Editing a nanobody against a Toxicofera DRBM domain

The target, a DRBM domain-containing protein from Toxicofera (possibly a single domain of it): MNALMRLNQIRPGLQYKLLSQSGPVHAPVFTMSVDVDGTTYEASGPSKKTAKLHVAMELLPHILEGCEFDPR

The starting binder, a 119-residue nanobody: QVQLQESGGGLVQAGGSLRLSCAASGTIFSLLAMGWYRQAPGKQREWVAGIFTDGGTVYADFVKGRFTISRDNAKNTVFLQMNSLKPEDTAVYYCNRLVGHRDISKLPWGKGTQVTVSS

Co-folded model of the target and the binder:
Amino acid sequence: MNALMRLNQIRPGLQYKLLSQSGPVHAPVFTMSVDVDGTTYEASGPSKKTAKLHVAMELLPHILEGCEFDPR
Amino acid sequence: QVQLQESGGGLVQAGGSLRLSCAASGTIFSLLAMGWYRQAPGKQREWVAGIFTDGGTVYADFVKGRFTISRDNAKNTVFLQMNSLKPEDTAVYYCNRLVGHRDISKLPWGKGTQVTVSS
């Protein structure tokens, strides 16, 4: 289970926004963001899905701050 | 309507063990991460442990390997095995969906189950 799937179990219904799409046509860079608890998290990737995954990877430790994470 | 029924609490001596159970209804249990929380007198309710639908677990730092969370998705039930209990574990224990560090006051709480650890 990847970070985006885990985040959706904790916080379903998060509203991701596309902030920008840049780079060459065959190597695009998508930047996505989400606001959670008054803080904005942003990340980029080669697709919207990957950018959202990178946002989730950044956000999940903050939501679970002070936790021992077992990735099993 | 979400309904949560915690059980398994009681009075134990320090070093002892208890196993808590939580029956959940009125929610899509198999799609949500679940967790245990606790509230000691005069303190805010705090997160203890969480479990994802695939069985992956997370624990608060103070647990230090003493507690184990588990789930039975077919029975919509969450468990907390508590070992090596300390007097500071004395609290009412609650289950709910896992929401991490946020304002949890609006969640639909059950009555909880009292755990009392004597020295």
């Amino acid at each position: 289970m990847n970070a985006l799937m885990r985040l959706n179990q904790i916080r379903p219904g998060l509203q991701y926004k596309l902030l920008s799409q840049s780079g060459p046509v065959h190597a695009p860079v998508f930047t996505m963001s989400v606001d959670v608890d008054g803080t904005t998290y942003e990340a980029s990737g080669p697709s919207k899905k990957t950018a959202k995954l990178h946002v989730a990877m950044e956000l999940l430790p903050h939501i679970l701050e002070g936790c021992e994470f077992d990735p099993r | 309507q979400v309904q949560l029924q915690e059980s398994g609490g009681g009075l134990v001596q320090a070093g002892g063990s208890l196993r808590l159970s939580c029956a959940a209804s009125g929610t899509i249990f198999s799609l949500l991460a679940m967790g245990w929380y606790r509230q000691a007198p005069g303190k805010q309710r705090e997160w203890v442990a969480g479990i994802f639908t695939d069985g992956g677990t997370v624990y608060a730092d103070f647990v230090k390997g003493r507690f184990t969370i588990s789930r039975d998705n077919a029975k919509n039930t969450v468990f907390l095995q508590m070992n090596s209990l300390k007097p500071e574990d004395t609290a009412v224990y609650y289950c709910n969906r896992l929401v991490g560090h946020r304002d949890i006051s609006k969640l639909p709480w059950g009555k909880g189950t009292q755990v009392t650890v004597s020295s």

The site on the target comprised helical residues R6, Q9, I10, I63, L64 and E65, and loop residues M1, R11, D37, G66 and C67. Numbering runs sequentially along each chain, without an antibody scheme. All structures and binding effects here were computed, and none was tested by experiment. Each variant was built on the working design, the best so far, and compared with it. Every edit was in the binder.

1. G56S in CDR2, when compared with the starting design, produced equivalent predicted binding. Neither form could be placed reliably on the target, so no contact could be assigned to the added hydroxyl. The edit was not kept.

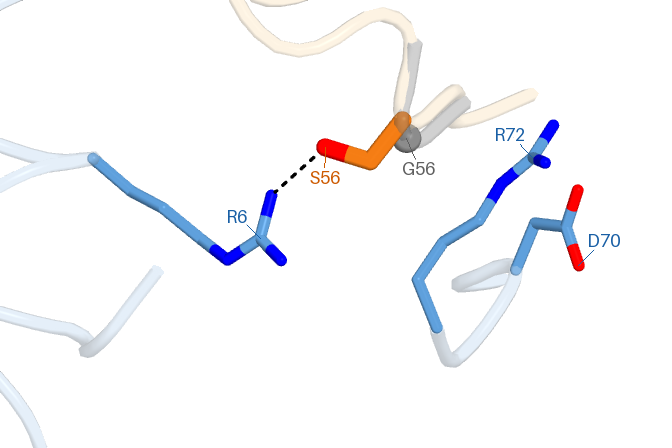
G56S near target R6, D70 and R72, with the old side chain gray, the new one orange and target residues blue. Throughout, dashed lines are the polar contacts of just the one model drawn; the description keeps to bonds found in a majority of the models.

2. The G100A variant, edited in CDR3, was predicted to bind much more strongly. Where the glycine form had no dependable placement, A100 rested against target R11 and I63. Alanine adds a methyl group and restricts the backbone, so it may have both filled a small space and steadied the loop. This became the working design.

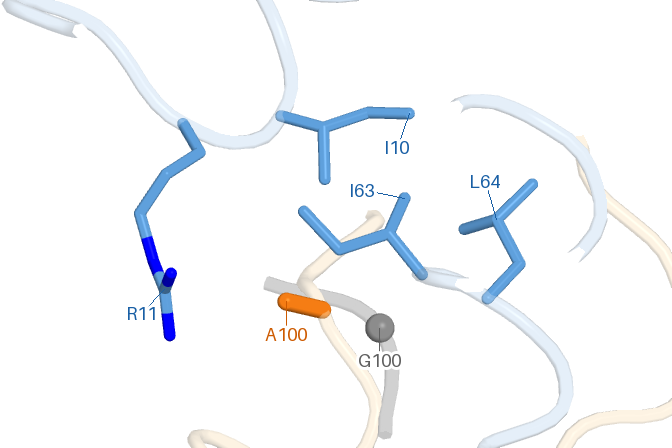
G100A with target I10, R11, I63 and L64.

3. The H101R, R102Y form of the binder was predicted to grip the target more tightly. Like the histidine, R101 made a backbone-to-backbone hydrogen bond with target I63 and lay against E65 and G66. Y102 took over the contact with target D37, while binder D54 lost a hydrogen bond to the target M1 backbone. These contacts did not explain the gain, and neither edit could be credited alone. Both CDR3 edits were carried forward.

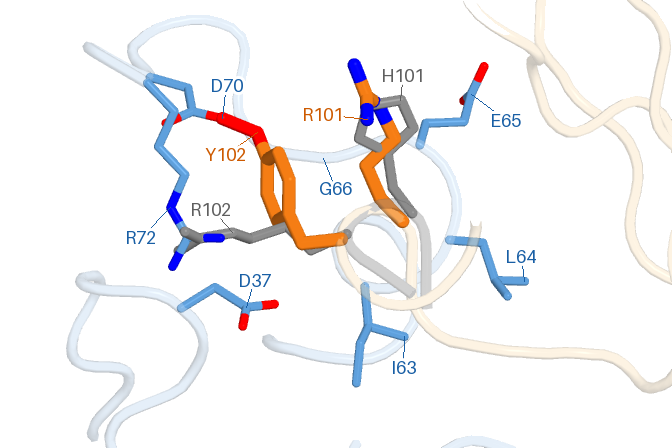
H101R and R102Y with target D37, I63, L64, E65, G66, D70 and R72.

4. Y59I in CDR2 with L98F in CDR3 produced about the same modelled binding as the working design. L98 had touched target I10 and L64, whereas F98 met only I10, and the binder shifted. Position 59, previously without a steady partner, gained a backbone hydrogen bond with target E68. Binder F52 reached target F69, but W47 and D61 left target E65. Gains and losses may have cancelled, and neither edit was kept.

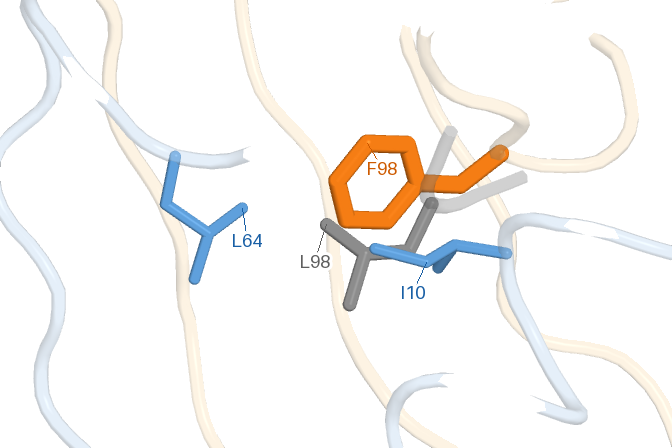
L98F with target I10 and L64.

5. The L98F, V99A variant was computed to bind about as strongly. Here F98 retained both target I10 and L64, and position 99, already marginal, only grazed I10. The binder again moved, exchanging its W47 and D61 contacts with target E65 for others, including W47 with C67 and F52 with F69. The working design stood.

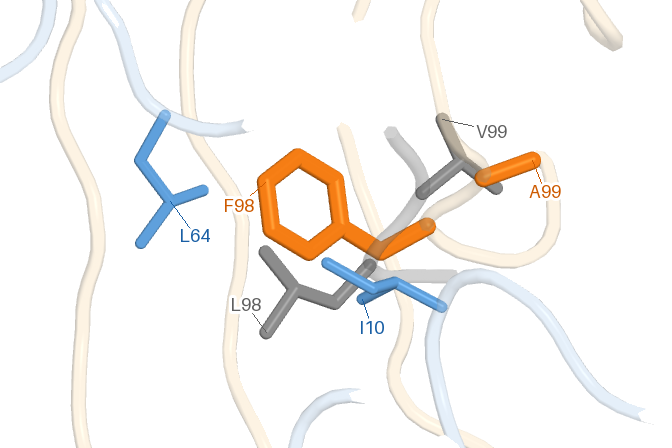
L98F and V99A with target I10 and L64.

6. The T53S, R101S form was expected to grip the target far less tightly. In CDR2, S53 preserved the hydrogen bonds to target Q9 but lost threonine's close packing there, and neighboring F52 also left Q9. S101 kept its backbone bond to target I63 but no longer covered E65 and G66. Either shortened side chain could have caused the loss, and both were discarded.

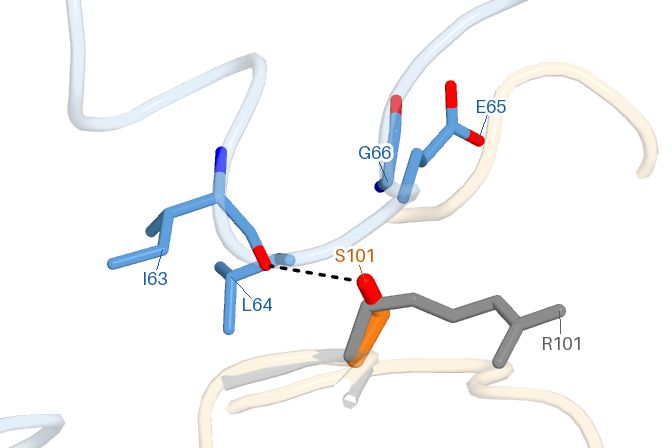
R101S with target I63, L64, E65 and G66.

7. L98F alone produced much looser predicted binding. The ring touched target I10 but not L64, the binder shifted, and framework W47 lost target L64 and E65. Phenylalanine is as hydrophobic as leucine, so its larger, flat shape was the likelier problem. The companion edits in variants 4 and 5 apparently offset this cost, though the contacts did not show clearly how. L98 stayed.

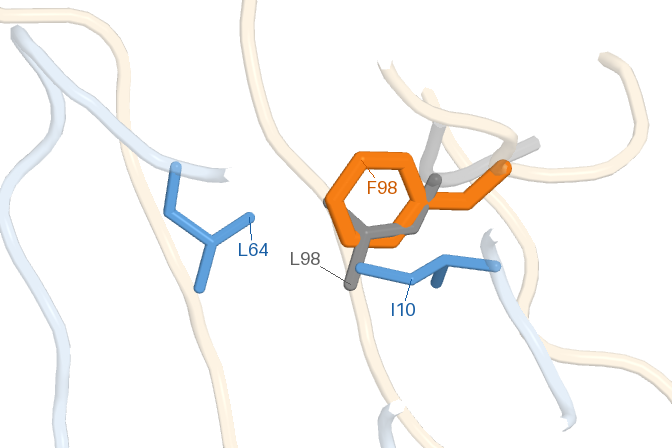
L98F with target I10 and L64.

8. The L31S, Y59I variant was expected to bind about as strongly. Neither CDR1 position 31 nor position 59 had a lasting target contact before or after, which may explain their tolerance. Elsewhere, binder V58 gained target L64 and D61 lost its backbone bond to target E65. The edits were not adopted.

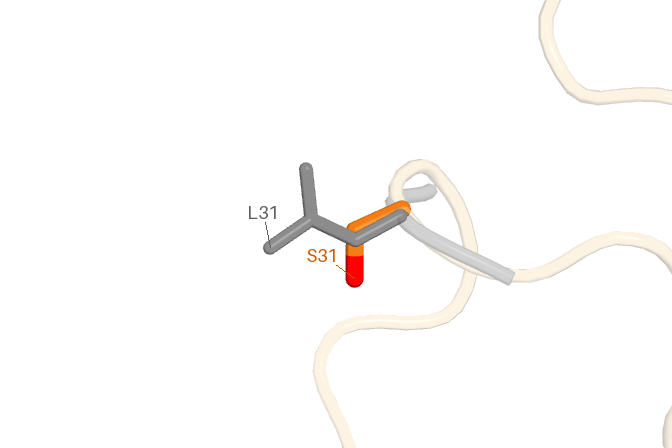
L31S, with no target residue near enough to draw.

9. The G56Y, L98F form gripped the target far less tightly in the model. Y56 leaned on target R6, which glycine had only brushed, and F98 kept I10 and L64. Yet the binder moved: A33 left target Q9, W47 left L64 and E65, and D61 approached the like-charged target E68. The loss resembled that with L98F alone, so the new tyrosine contact offered no evident rescue. Both edits were dropped.

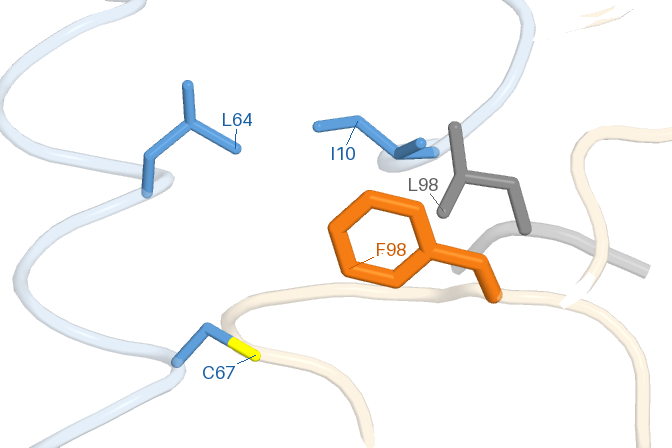
L98F with target I10, L64 and C67.

10. L98V, when compared with the working design, produced much looser computed binding. The binder could no longer be positioned with confidence. Valine is shorter than leucine and branches next to the backbone, so it plausibly failed to span target I10 and L64. The edit was rejected.

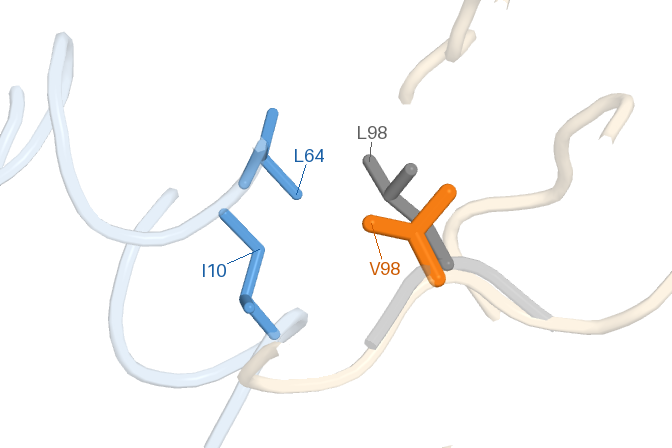
L98V with target I10 and L64, the variant laid onto the earlier design's pose.

11. The V58I, L98Y variant was predicted to bind less strongly. In CDR2, V58 had skimmed target L64, while I58 settled against L64, C67 and F69. Y98, however, touched only I10, and in the shifted complex binder A33 lost target Q9 and W47 lost L64 and E65. This echoed the displacement seen with phenylalanine, although the edits' separate effects were unknown. Neither was kept.

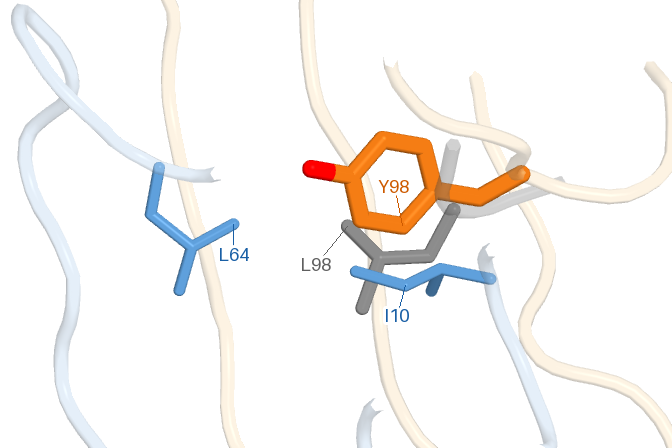
L98Y with target I10 and L64.

12. The F52L, V99A form was predicted to grip the target far less tightly. No reliable binding arrangement remained. The F52 ring in CDR2 had lain across target R6, Q9 and I10, a broad surface that leucine may be too small to cover. V99 had been peripheral, making F52L the stronger suspect, though it was not tested alone. The working design was unchanged.

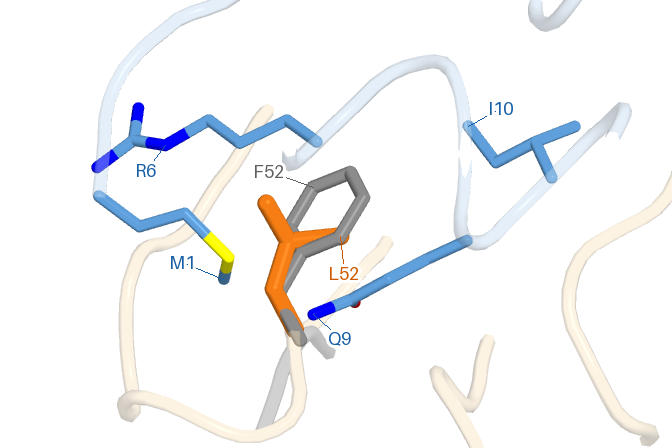
F52L with target M1, R6, Q9 and I10.

13. D54L with L98I produced much looser predicted binding. Again the binder's position became uncertain. D54 in CDR2 had touched target M1 and formed a salt bridge with R6, which leucine cannot make. Isoleucine matches leucine in size but branches early, like valine, and may have fitted poorly against target I10 and L64. Either edit could have been responsible, and both were set aside.

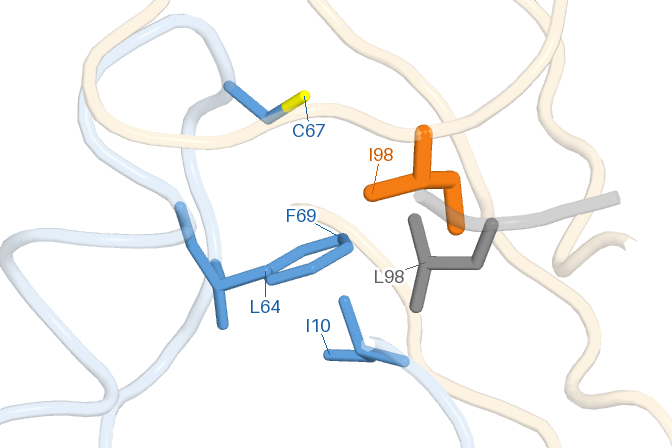
L98I with target I10, L64, C67 and F69.

14. The L32I variant was computed to bind about as strongly. This CDR1 residue had no persistent target contact in either form, so its branching presumably mattered little. The edit was not kept.

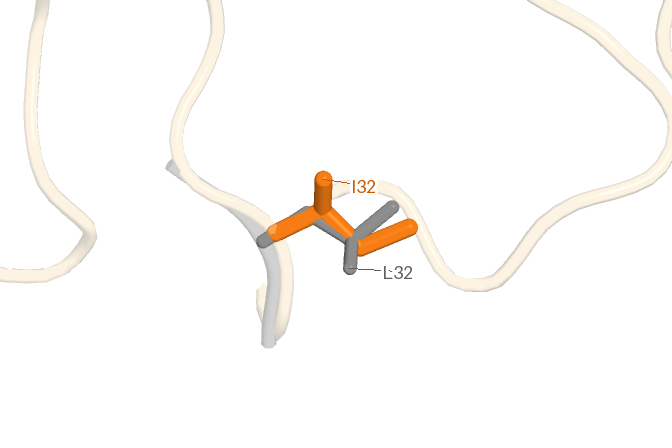
L32I, with no target residue near enough to draw.

15. The R101Y, Y102G form was expected to grip the target less tightly. Y101 reproduced arginine's contacts with target I63, E65 and G66. G102 only grazed target R11 and D37, whereas tyrosine had sat against D37. Removing that ring was the more visible loss, but a cost from replacing arginine could not be excluded. Both edits were discarded.

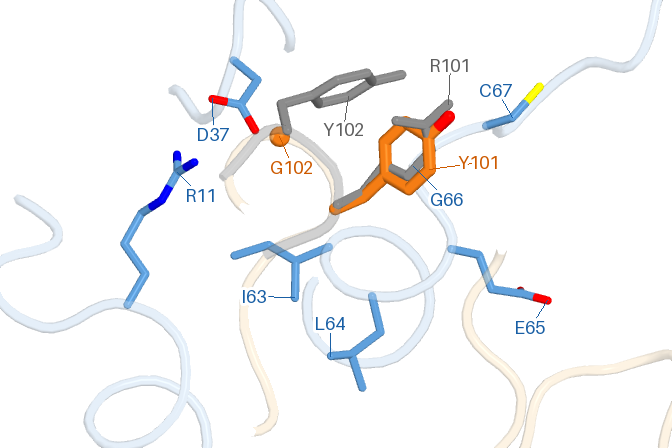
R101Y and Y102G with target R11, D37, I63, L64, E65, G66 and C67.

16. V99A alone produced equivalent modelled binding. Both side chains merely brushed target I10 and L64. Binder R97 gained a hydrogen bond to the target I10 backbone, while D54 lost its salt bridge with target R6, suggesting that the bridge was not indispensable. This tolerance also strengthened the case against F52L in variant 12. V99 was retained.

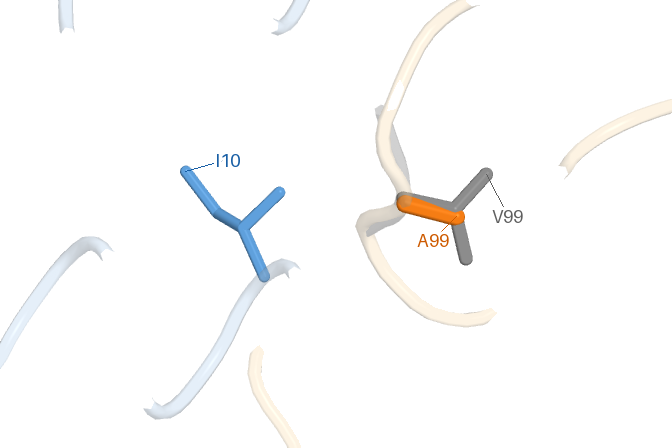
V99A with target I10.

17. The Y102F variant was predicted to bind about as strongly. Phenylalanine lay against target D37 as tyrosine had, implying that the hydroxyl contributed little. Y102 stayed.

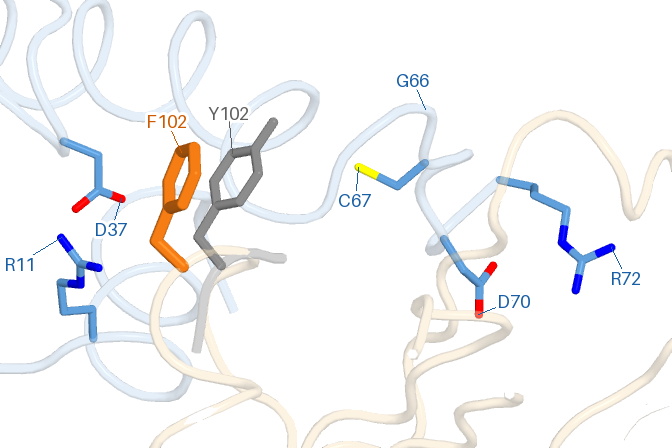
Y102F with target R11, D37, G66, C67, D70 and R72.

18. The R101S form gripped the target far less tightly in the prediction. Serine lost the contacts with target I63, E65 and G66 and only skimmed R11, C67 and F69. As the binder shifted, A100 gained backbone hydrogen bonds, but Y102 left target D37 and D103 lost its salt bridge with target R11. A large residue at 101 thus seemed to help seat CDR3, and this edit alone could account for the loss in variant 6. It was rejected.

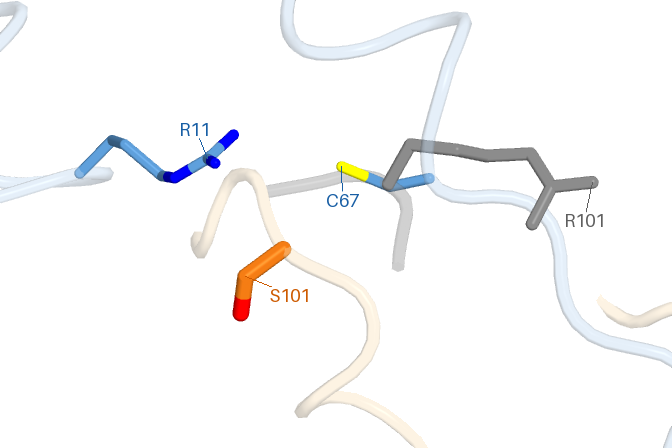
R101S with target R11 and C67, the old binder laid onto the new pose.

The best design overall was variant 3, carrying G100A, H101R and R102Y. It was predicted to bind far better than the start, with moderate confidence in its modelled interface.

Its sequence: QVQLQESGGGLVQAGGSLRLSCAASGTIFSLLAMGWYRQAPGKQREWVAGIFTDGGTVYADFVKGRFTISRDNAKNTVFLQMNSLKPEDTAVYYCNRLVARYDISKLPWGKGTQVTVSS

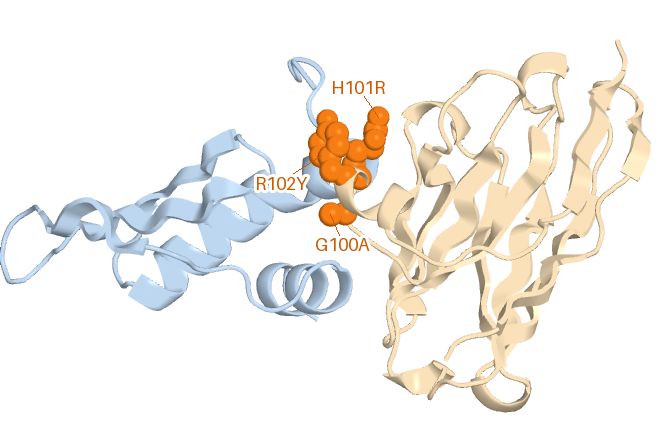
The final complex, with the target pale blue, the binder pale orange and side chains that differ from the start as orange spheres.

Against this target, the predictions favored a closely fitted CDR3. Leucine at binder position 98 suited the hydrophobic pair of target I10 and L64, and alanine at 100 sat against I63. Position 101 favored a large side chain, arginine in the best design, over target E65 and G66, with its backbone bonded to I63. Either tyrosine or phenylalanine served at 102 beside target D37, while binder D103 paired with target R11.

Outside CDR3, the favored arrangement placed the aromatic binder F52 across target R6, Q9 and I10, with T53 hydrogen-bonded to Q9, A33 beside Q9 and acidic D54 near R6. Framework W47 covered target L64 and E65. Binder positions 31, 32, 59 and 99 tolerated the edits tried but offered no predicted gain over the working design.

The predictions argued against glycine at 100, serine at 101, and valine or an aromatic ring at 98. Less certainly, they also disfavored isoleucine at 98 and removing the ring at 52 or 102. New contacts that came with a shift of the whole binder never improved on the working design's predicted binding.